The site on this target, a DUF982 domain-containing protein from Fererhizobium litorale, poses a problem of mixed chemistry. Its helices present methionine, leucine and other nonpolar side chains right beside aspartates and glutamates. A binder has to cover the greasy surface without cutting those carboxylates off from water or a polar partner.

Target sequence: MVLKVWDSPVVFVDGKGIETITSTSSALRYLIENWAPDCGPLHLMAREVCMDVLEDLADREDARAAFVAAIEELGGTLMQ

The starting binder is a nanobody: EVQLVESGGGLVQAGGSLRLSCVASGINIENAILAWYRQPPGNERDWVATIFKGYTIYADSVKGRFTVSRDNAKNTLYLQMNSLEPEDTATYYCWDRKNKIWGQGTLVTVSS

Predicted complex (target, then binder):
């Protein structure tokens, strides 16, 4: 079981509505499912940090920070 | 107040090297997502590189030639530029993503 739950969730608006991501595993799934060829560098960085966290090679809160940056790059609107 | 100050720009011949510095105040760069951008004369600002913790990502045009690093004790971000080409001529800016703050820029001119 490798959820890597964060201290606080990331809540944001995307094209599908309001999204709530609470863990590194959920963040990685979101990034993979919302990948496109024109995704920017922060999307790639967030995926790499998330993968490292799930392998116990990085801090889960660093994955959260990288994910927030990737959401802003994708045009998502952060709510908290 | 967050402030970023770039330095180290100048005139260099093609094939040469240059190291840019970006001294930060008001933030701790150790945990920041920081980037280098450049604006060629008469053109838009282009992304060059991003650093966060031990992670670095580069634009394809600079991979293998440019290296971003930081010195946490000096709260300073660096850009080492090797094998410079005339197309690298631009004003180089450092940028803090969280606060959306730019430095004043430092001019790099690469002569052929």
């Amino acid at each position: 079981m490798v959820l890597k739950v964060w201290d606080s969730p990331v809540v944001f608006v995307d094209g599908k509505g309001i999204e709530t991501i609470t863990s590194t595993s959920s963040a990685l799934r979101y990034l993979i499912e919302n990948w496109a060829p024109d995704c920017g560098p922060l999307h790639l960085m967030a995926r790499e940090v998330c993968m490292d966290v799930l392998e116990d090679l990085a801090d889960r809160e660093d994955a959260r920070a990288a994910f927030v940056a990737a959401i802003e790059e994708l045009g998502g609107t952060l709510m908290q | 107040e967050v402030q970023l100050v770039e330095s180290g720009g100048g005139l260099v011949q093609a094939g040469g090297s240059l190291r840019l510095s970006c001294v930060a105040s008001g933030i701790n760069i150790e945990n920041a997502i920081l980037a280098w951008y450049r604006q060629p004369p008469g053109n838009e600002r282009d992304w060059v590189a991003t650093i966060f913790k031990g992670y670095t990502i580069y634009a394809d045009s600079v991979k293998g030639r440019f290296t971003v690093s930081r010195d946490n004790a000096k709260n300073t971000l660096y850009l080492q530029m090797n094998s410079l080409e005339p197309e690298d001529t631009a004003t180089y800016y450092c940028w803090d993503r969280k606060n959306k703050i730019w430095g004043q820029g430092t001019l790099v001119t690469v002569s052929s």

Residues are numbered sequentially along each chain, not by an antibody scheme. All structures and outcomes here come from computer prediction, and none is measured. Each variant is built on the working design, the best so far, and compared with it.

## Variant 1: Phe52→Leu

The binder's Phe52, in CDR2, rests against the target's Met45, Asp62 and Ala66. With Phe52→Leu, the design ranks worse. No reliable binding pose emerges, so the new contacts are unknown. Leucine is still hydrophobic, but may be too small to replace the flat ring.

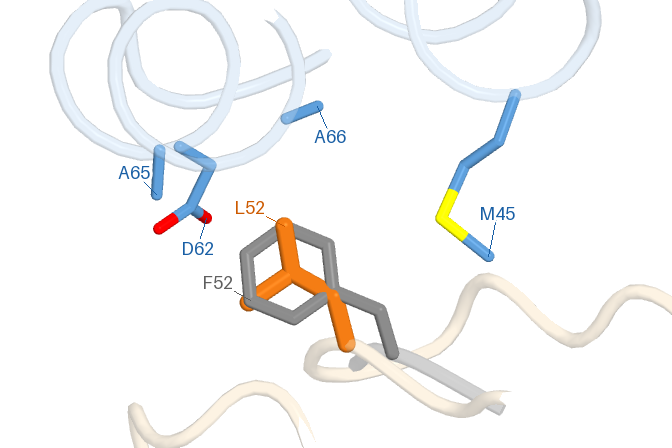
Phe52→Leu near the target's Met45, Asp62, Ala65 and Ala66, with the old side chain gray, the new one orange and target residues blue. Dashes in these pictures mark polar contacts in a single prediction; the text follows the consensus of the predictions, so the two can differ.

## Variant 2: Phe52→Arg and Lys53→Tyr

Phe52→Arg replaces the same ring, while Lys53→Tyr removes its CDR2 neighbor's salt bridge to the target's Asp62. Predicted affinity falls sharply, and the binder cannot be placed with confidence. Losing the ring, the salt bridge or both could be responsible.

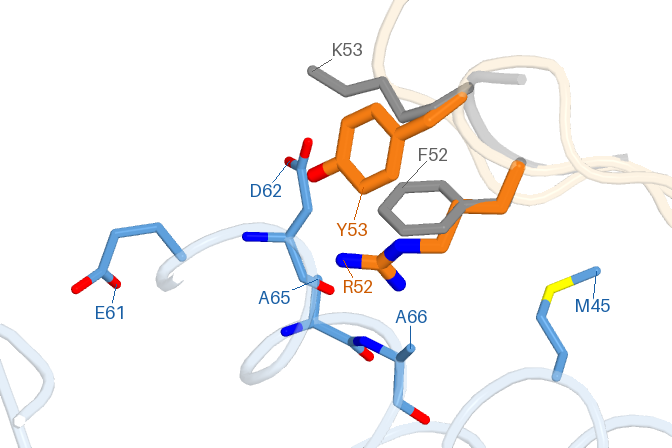
Phe52→Arg and Lys53→Tyr laid onto the earlier pose, near the target's Met45, Glu61 and Asp62.

## Variant 3: Phe52→Lys and Lys53→His

Phe52→Lys and Lys53→His again replace the ring against target Met45 and the charge paired with Asp62. This variant ranks far worse, with an uncertain pose. A lysine one position earlier does not appear to compensate, though the two effects cannot be separated.

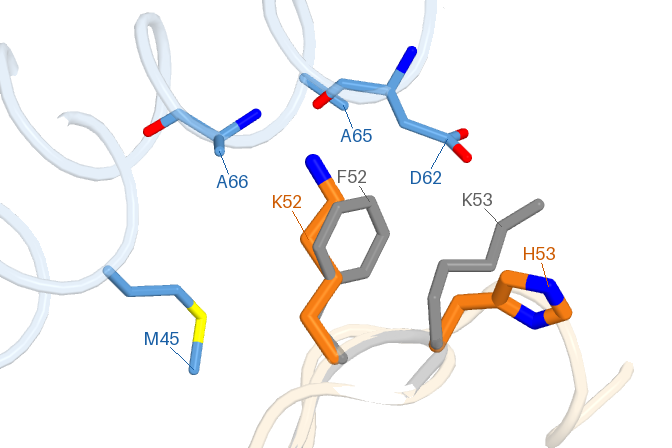
Phe52→Lys and Lys53→His laid onto the earlier pose, near the target's Met45, Asp62 and Ala66.

## Variant 4: Phe52→His

Phe52→His alone changes the ring that touches the target's Met45, Asp62 and Ala66. The predicted effect is strongly negative, and the complex has no trustworthy arrangement. Histidine is aromatic but smaller and more polar, probably a poor match for methionine and alanine.

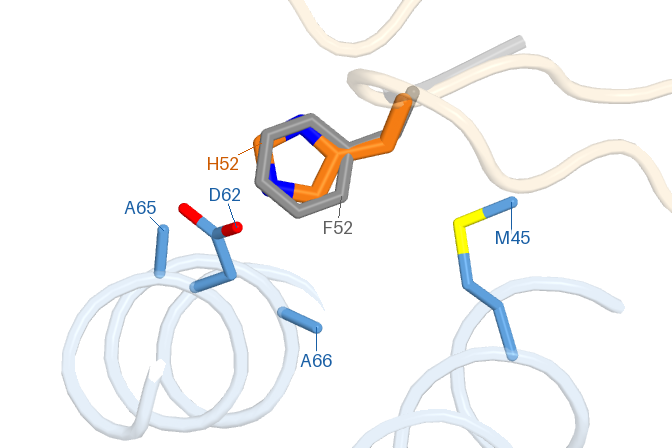
Phe52→His beside the target's Met45, Asp62, Ala65 and Ala66.

## Variant 5: Thr56→Ala and Lys100→Leu

Thr56→Ala changes a CDR2 residue with no consistent target contact, and Lys100→Leu a CDR3 residue that only grazes the target's Glu72. Predicted affinity is essentially unchanged. Neither new side chain engages the target steadily, suggesting that both positions are peripheral. The starting sequence remains the working design.

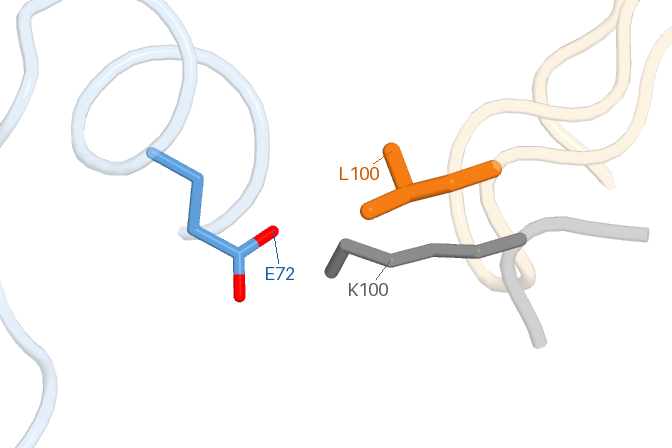
Lys100→Leu near the target's Glu72.

## Variant 6: Tyr55→Arg

The binder's Tyr55, in CDR2, lies along the target's Met45, Glu48, Val49 and Asp52, hydrogen bonding to the last. With Tyr55→Arg, predicted affinity rises sharply. Arginine keeps the contacts with Met45, Glu48 and Val49 and forms salt bridges to Glu48 and Asp52. Its hydrocarbon stem likely serves the nonpolar surface while its charged tip satisfies the acids. This becomes the working design.

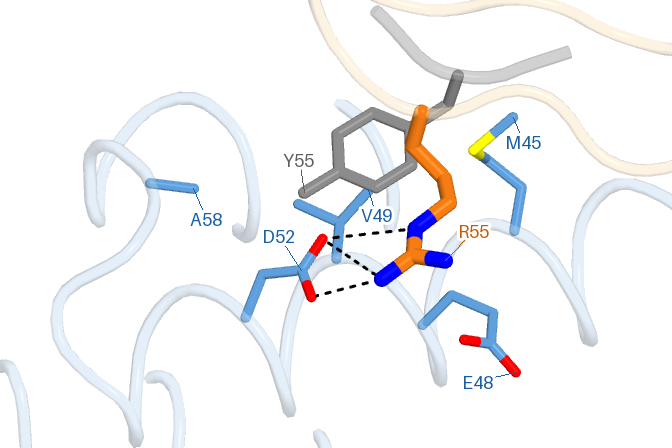
Tyr55→Arg among the target's Met45, Glu48, Val49 and Asp52.

## Variant 7: Lys53→Asn

Lys53→Asn puts a neutral amide in place of the lysine paired with target Asp62. The variant ranks far worse. Asn53 hydrogen bonds to Asp62, but the binder's Phe52 loses that residue, and Arg55 no longer nestles against Met45 and Glu48. A short, uncharged side chain seems unable to hold the loop as the salt bridge does.

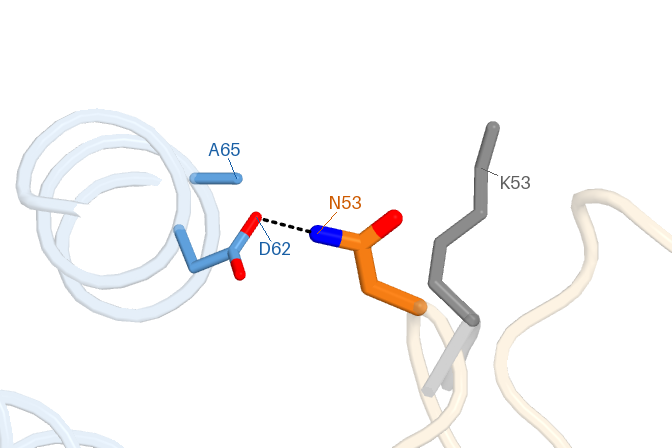
Lys53→Asn near the target's Asp62 and Ala65, with the old binder laid onto the new pose.

## Variant 8: Phe52→Leu with Arg55 present

Phe52→Leu returns in the current working design, where the ring touches target Ala65 as well as Met45, Asp62 and Ala66. Predicted affinity is much lower, and the pose is again unresolved. The salt bridges from Arg55 apparently cannot make up for the missing ring.

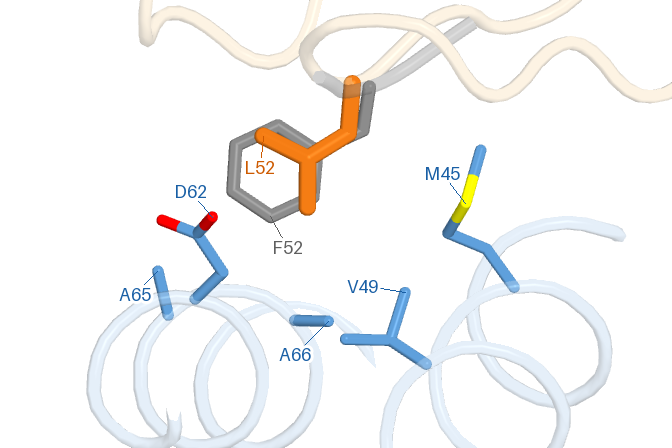
Phe52→Leu near the target's Met45, Val49, Asp62, Ala65 and Ala66.

## Variant 9: Phe52→Tyr

Phe52→Tyr adds a hydroxyl to the ring seated among the target's Met45, Asp62, Ala65 and Ala66. The predicted effect is large and negative. Tyr52 reaches Val49 and hydrogen bonds to the Asp62 backbone, but leaves Ala65. Meanwhile the binder's Arg55 leans onto Asp52 and loses Glu48, salt bridge included. Accommodating the hydroxyl may shift the loop, costing more than the new bond returns.

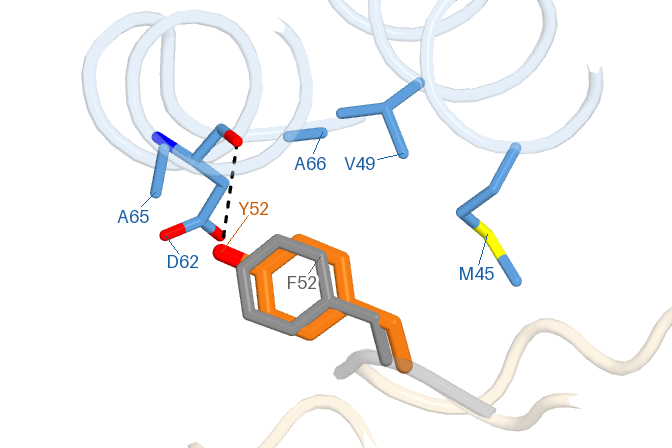
Phe52→Tyr among the target's Met45, Val49, Asp62, Ala65 and Ala66.

## Variant 10: Lys53→Ile

Lys53→Ile offers a branched hydrocarbon where lysine pairs with target Asp62. Predicted affinity falls steeply. Ile53 touches Asp62 but cannot balance its charge. The binder's Thr50 and Arg55 lose Met45, and Phe52 loses Asp62, despite new contacts from Ile33 to Leu42, Arg55 to Asp52 and Arg97 to Glu73. As with asparagine, the missing salt bridge is the likely cause.

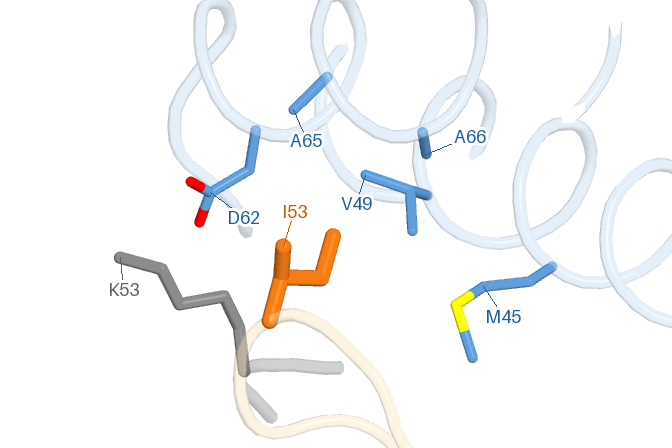
Lys53→Ile near the target's Met45, Asp62, Ala65 and Ala66.

## Variant 11: Asn31→Asp and Ile57→Val

Asn31→Asp alters a CDR1 residue with no stable target contact. Ile57→Val shortens a CDR2 side chain that covers the target's Pro41, Leu44 and Met45. Together they rank far worse. Val57 misses Pro41, the binder's Thr50 loses Met45, and the Lys53 salt bridge to Asp62 disappears. Asp31 makes no steady contact, but adds negative charge to a binder facing an acidic site, so either substitution could be responsible.

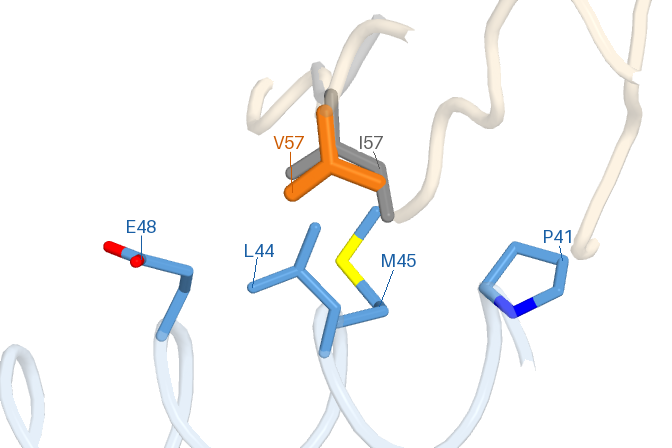
Ile57→Val beside the target's Pro41, Leu44, Met45 and Glu48.

## Variant 12: Lys98→Ala

Lys98→Ala trims a CDR3 side chain that has no lasting contact with the target. Predicted affinity is higher. Ala98 has no such contact either, so the interface contacts do not explain the gain. The substitution joins Arg55 in the working design.

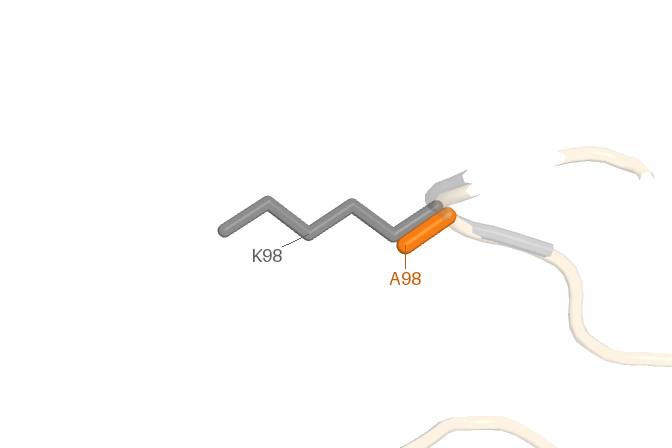
Lys98→Ala, with no target residue close enough to be drawn.

## Variant 13: Arg55→Gly

Arg55→Gly removes the side chain that spans the target's Met45 and Val49 and pairs with Glu48 and Asp52. The design ranks far worse and has no dependable pose. Glycine supplies neither nonpolar cover nor charge, and may also loosen the loop.

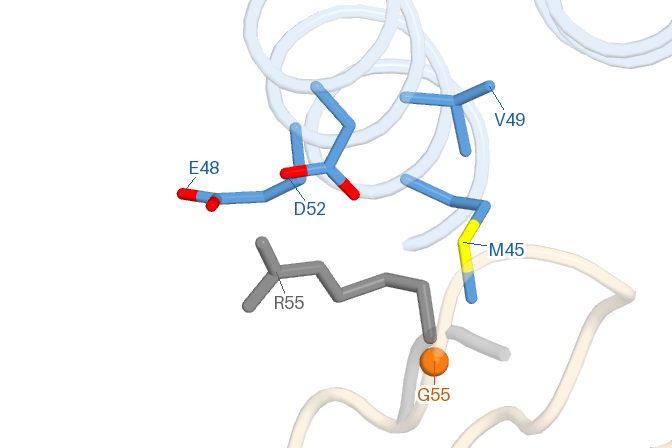
Arg55→Gly laid onto the earlier pose, near the target's Met45, Glu48, Val49 and Asp52.

## Variant 14: Arg55→Lys and Arg97→Asn

Arg55→Lys swaps the cation facing the target's Glu48 and Asp52. Arg97→Asn replaces a CDR3 residue that touches target Ala69 and forms a salt bridge with Glu72. The predicted effect is positive. Lys55 preserves arginine's contacts, salt bridges included, while Asn97 only brushes Leu42 and Ala69. The bridge to Glu72 therefore seems dispensable, but the contacts do not explain the gain, and neither substitution can be credited alone. Both enter the working design.

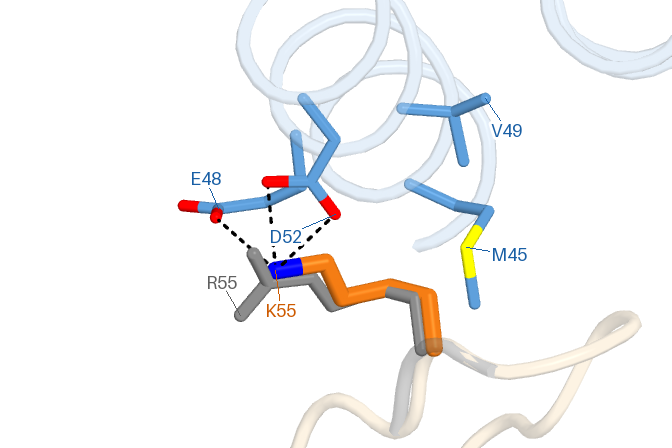
Arg55→Lys among the target's Met45, Glu48, Val49 and Asp52.

## Variant 15: Ile57→Tyr

Ile57→Tyr puts an aromatic ring where isoleucine meets the target's Pro41, Leu44 and Met45. Predicted affinity is far lower. Tyr57 touches Met45 and Glu48 but abandons Pro41 and Leu44. Although the binder's Ile33 gains Met45, Thr50 and Lys55 lose it, and Phe52 loses Ala66. The ring probably fits this patch poorly and displaces its neighbors.

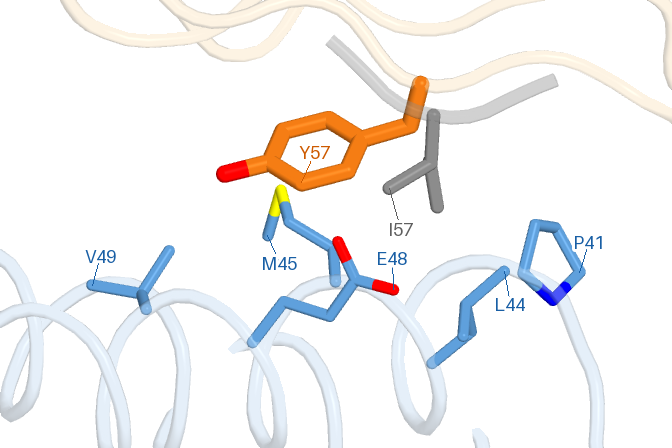
Ile57→Tyr near the target's Pro41, Leu44, Met45, Glu48 and Val49.

## Variant 16: Phe52→Trp and Ile57→Gly

Phe52→Trp enlarges the ring against the target's Met45, Asp62, Ala65 and Ala66, and Ile57→Gly strips the side chain covering Pro41, Leu44 and Met45. The pair ranks far worse, leaving the binder's placement uncertain. Crowding at one position, a gap at the other, or both could account for it.

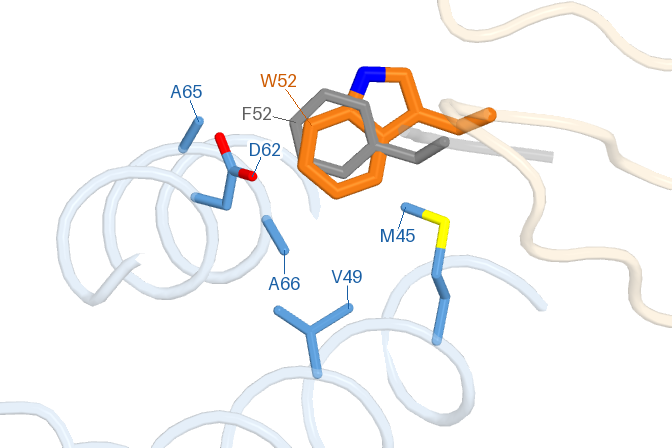
Phe52→Trp near the target's Met45, Val49, Asp62, Ala65 and Ala66.

## What this target wants

The best design overall is variant 14, which carries Tyr55→Lys (by way of arginine), Arg97→Asn and Lys98→Ala. It ranks far better than the start, with a confidently predicted interface.

Final sequence: EVQLVESGGGLVQAGGSLRLSCVASGINIENAILAWYRQPPGNERDWVATIFKGKTIYADSVKGRFTVSRDNAKNTLYLQMNSLEPEDTATYYCWDNANKIWGQGTLVTVSS

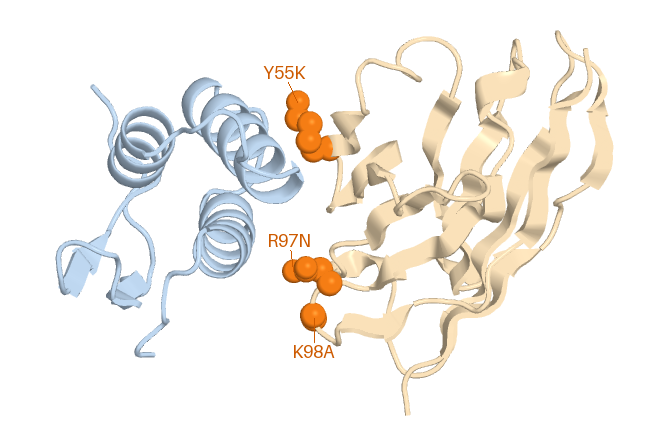
The final complex, with the target pale blue, the binder pale orange and side chains that differ from the start as orange spheres.

The predictions favor an interface carried by CDR2 and centered on the target's Met45. At binder position 52 they prefer phenylalanine, against Met45, Asp62, Ala65 and Ala66. At 57 they prefer isoleucine, covering Pro41, Leu44 and Met45. The binder's Thr50 and framework Trp47 also touch Met45 and Pro41, respectively, but are untested.

Around this core, the predictions favor long, positively charged side chains: lysine at 53 for Asp62, and lysine or arginine at 55 for Glu48 and Asp52. CDR3 appears more forgiving, and accepts the loss of positive charge at 97 and 98.

They argue against neutral residues at 53 and 55, smaller or more polar replacements for Phe52, and a bulky ring at 57. Shortening Ile57 is also suspect, though it appears only alongside other substitutions. A new hydrogen bond or contact seems worth little here if it unsettles the packing around Met45 or breaks a CDR2 salt bridge.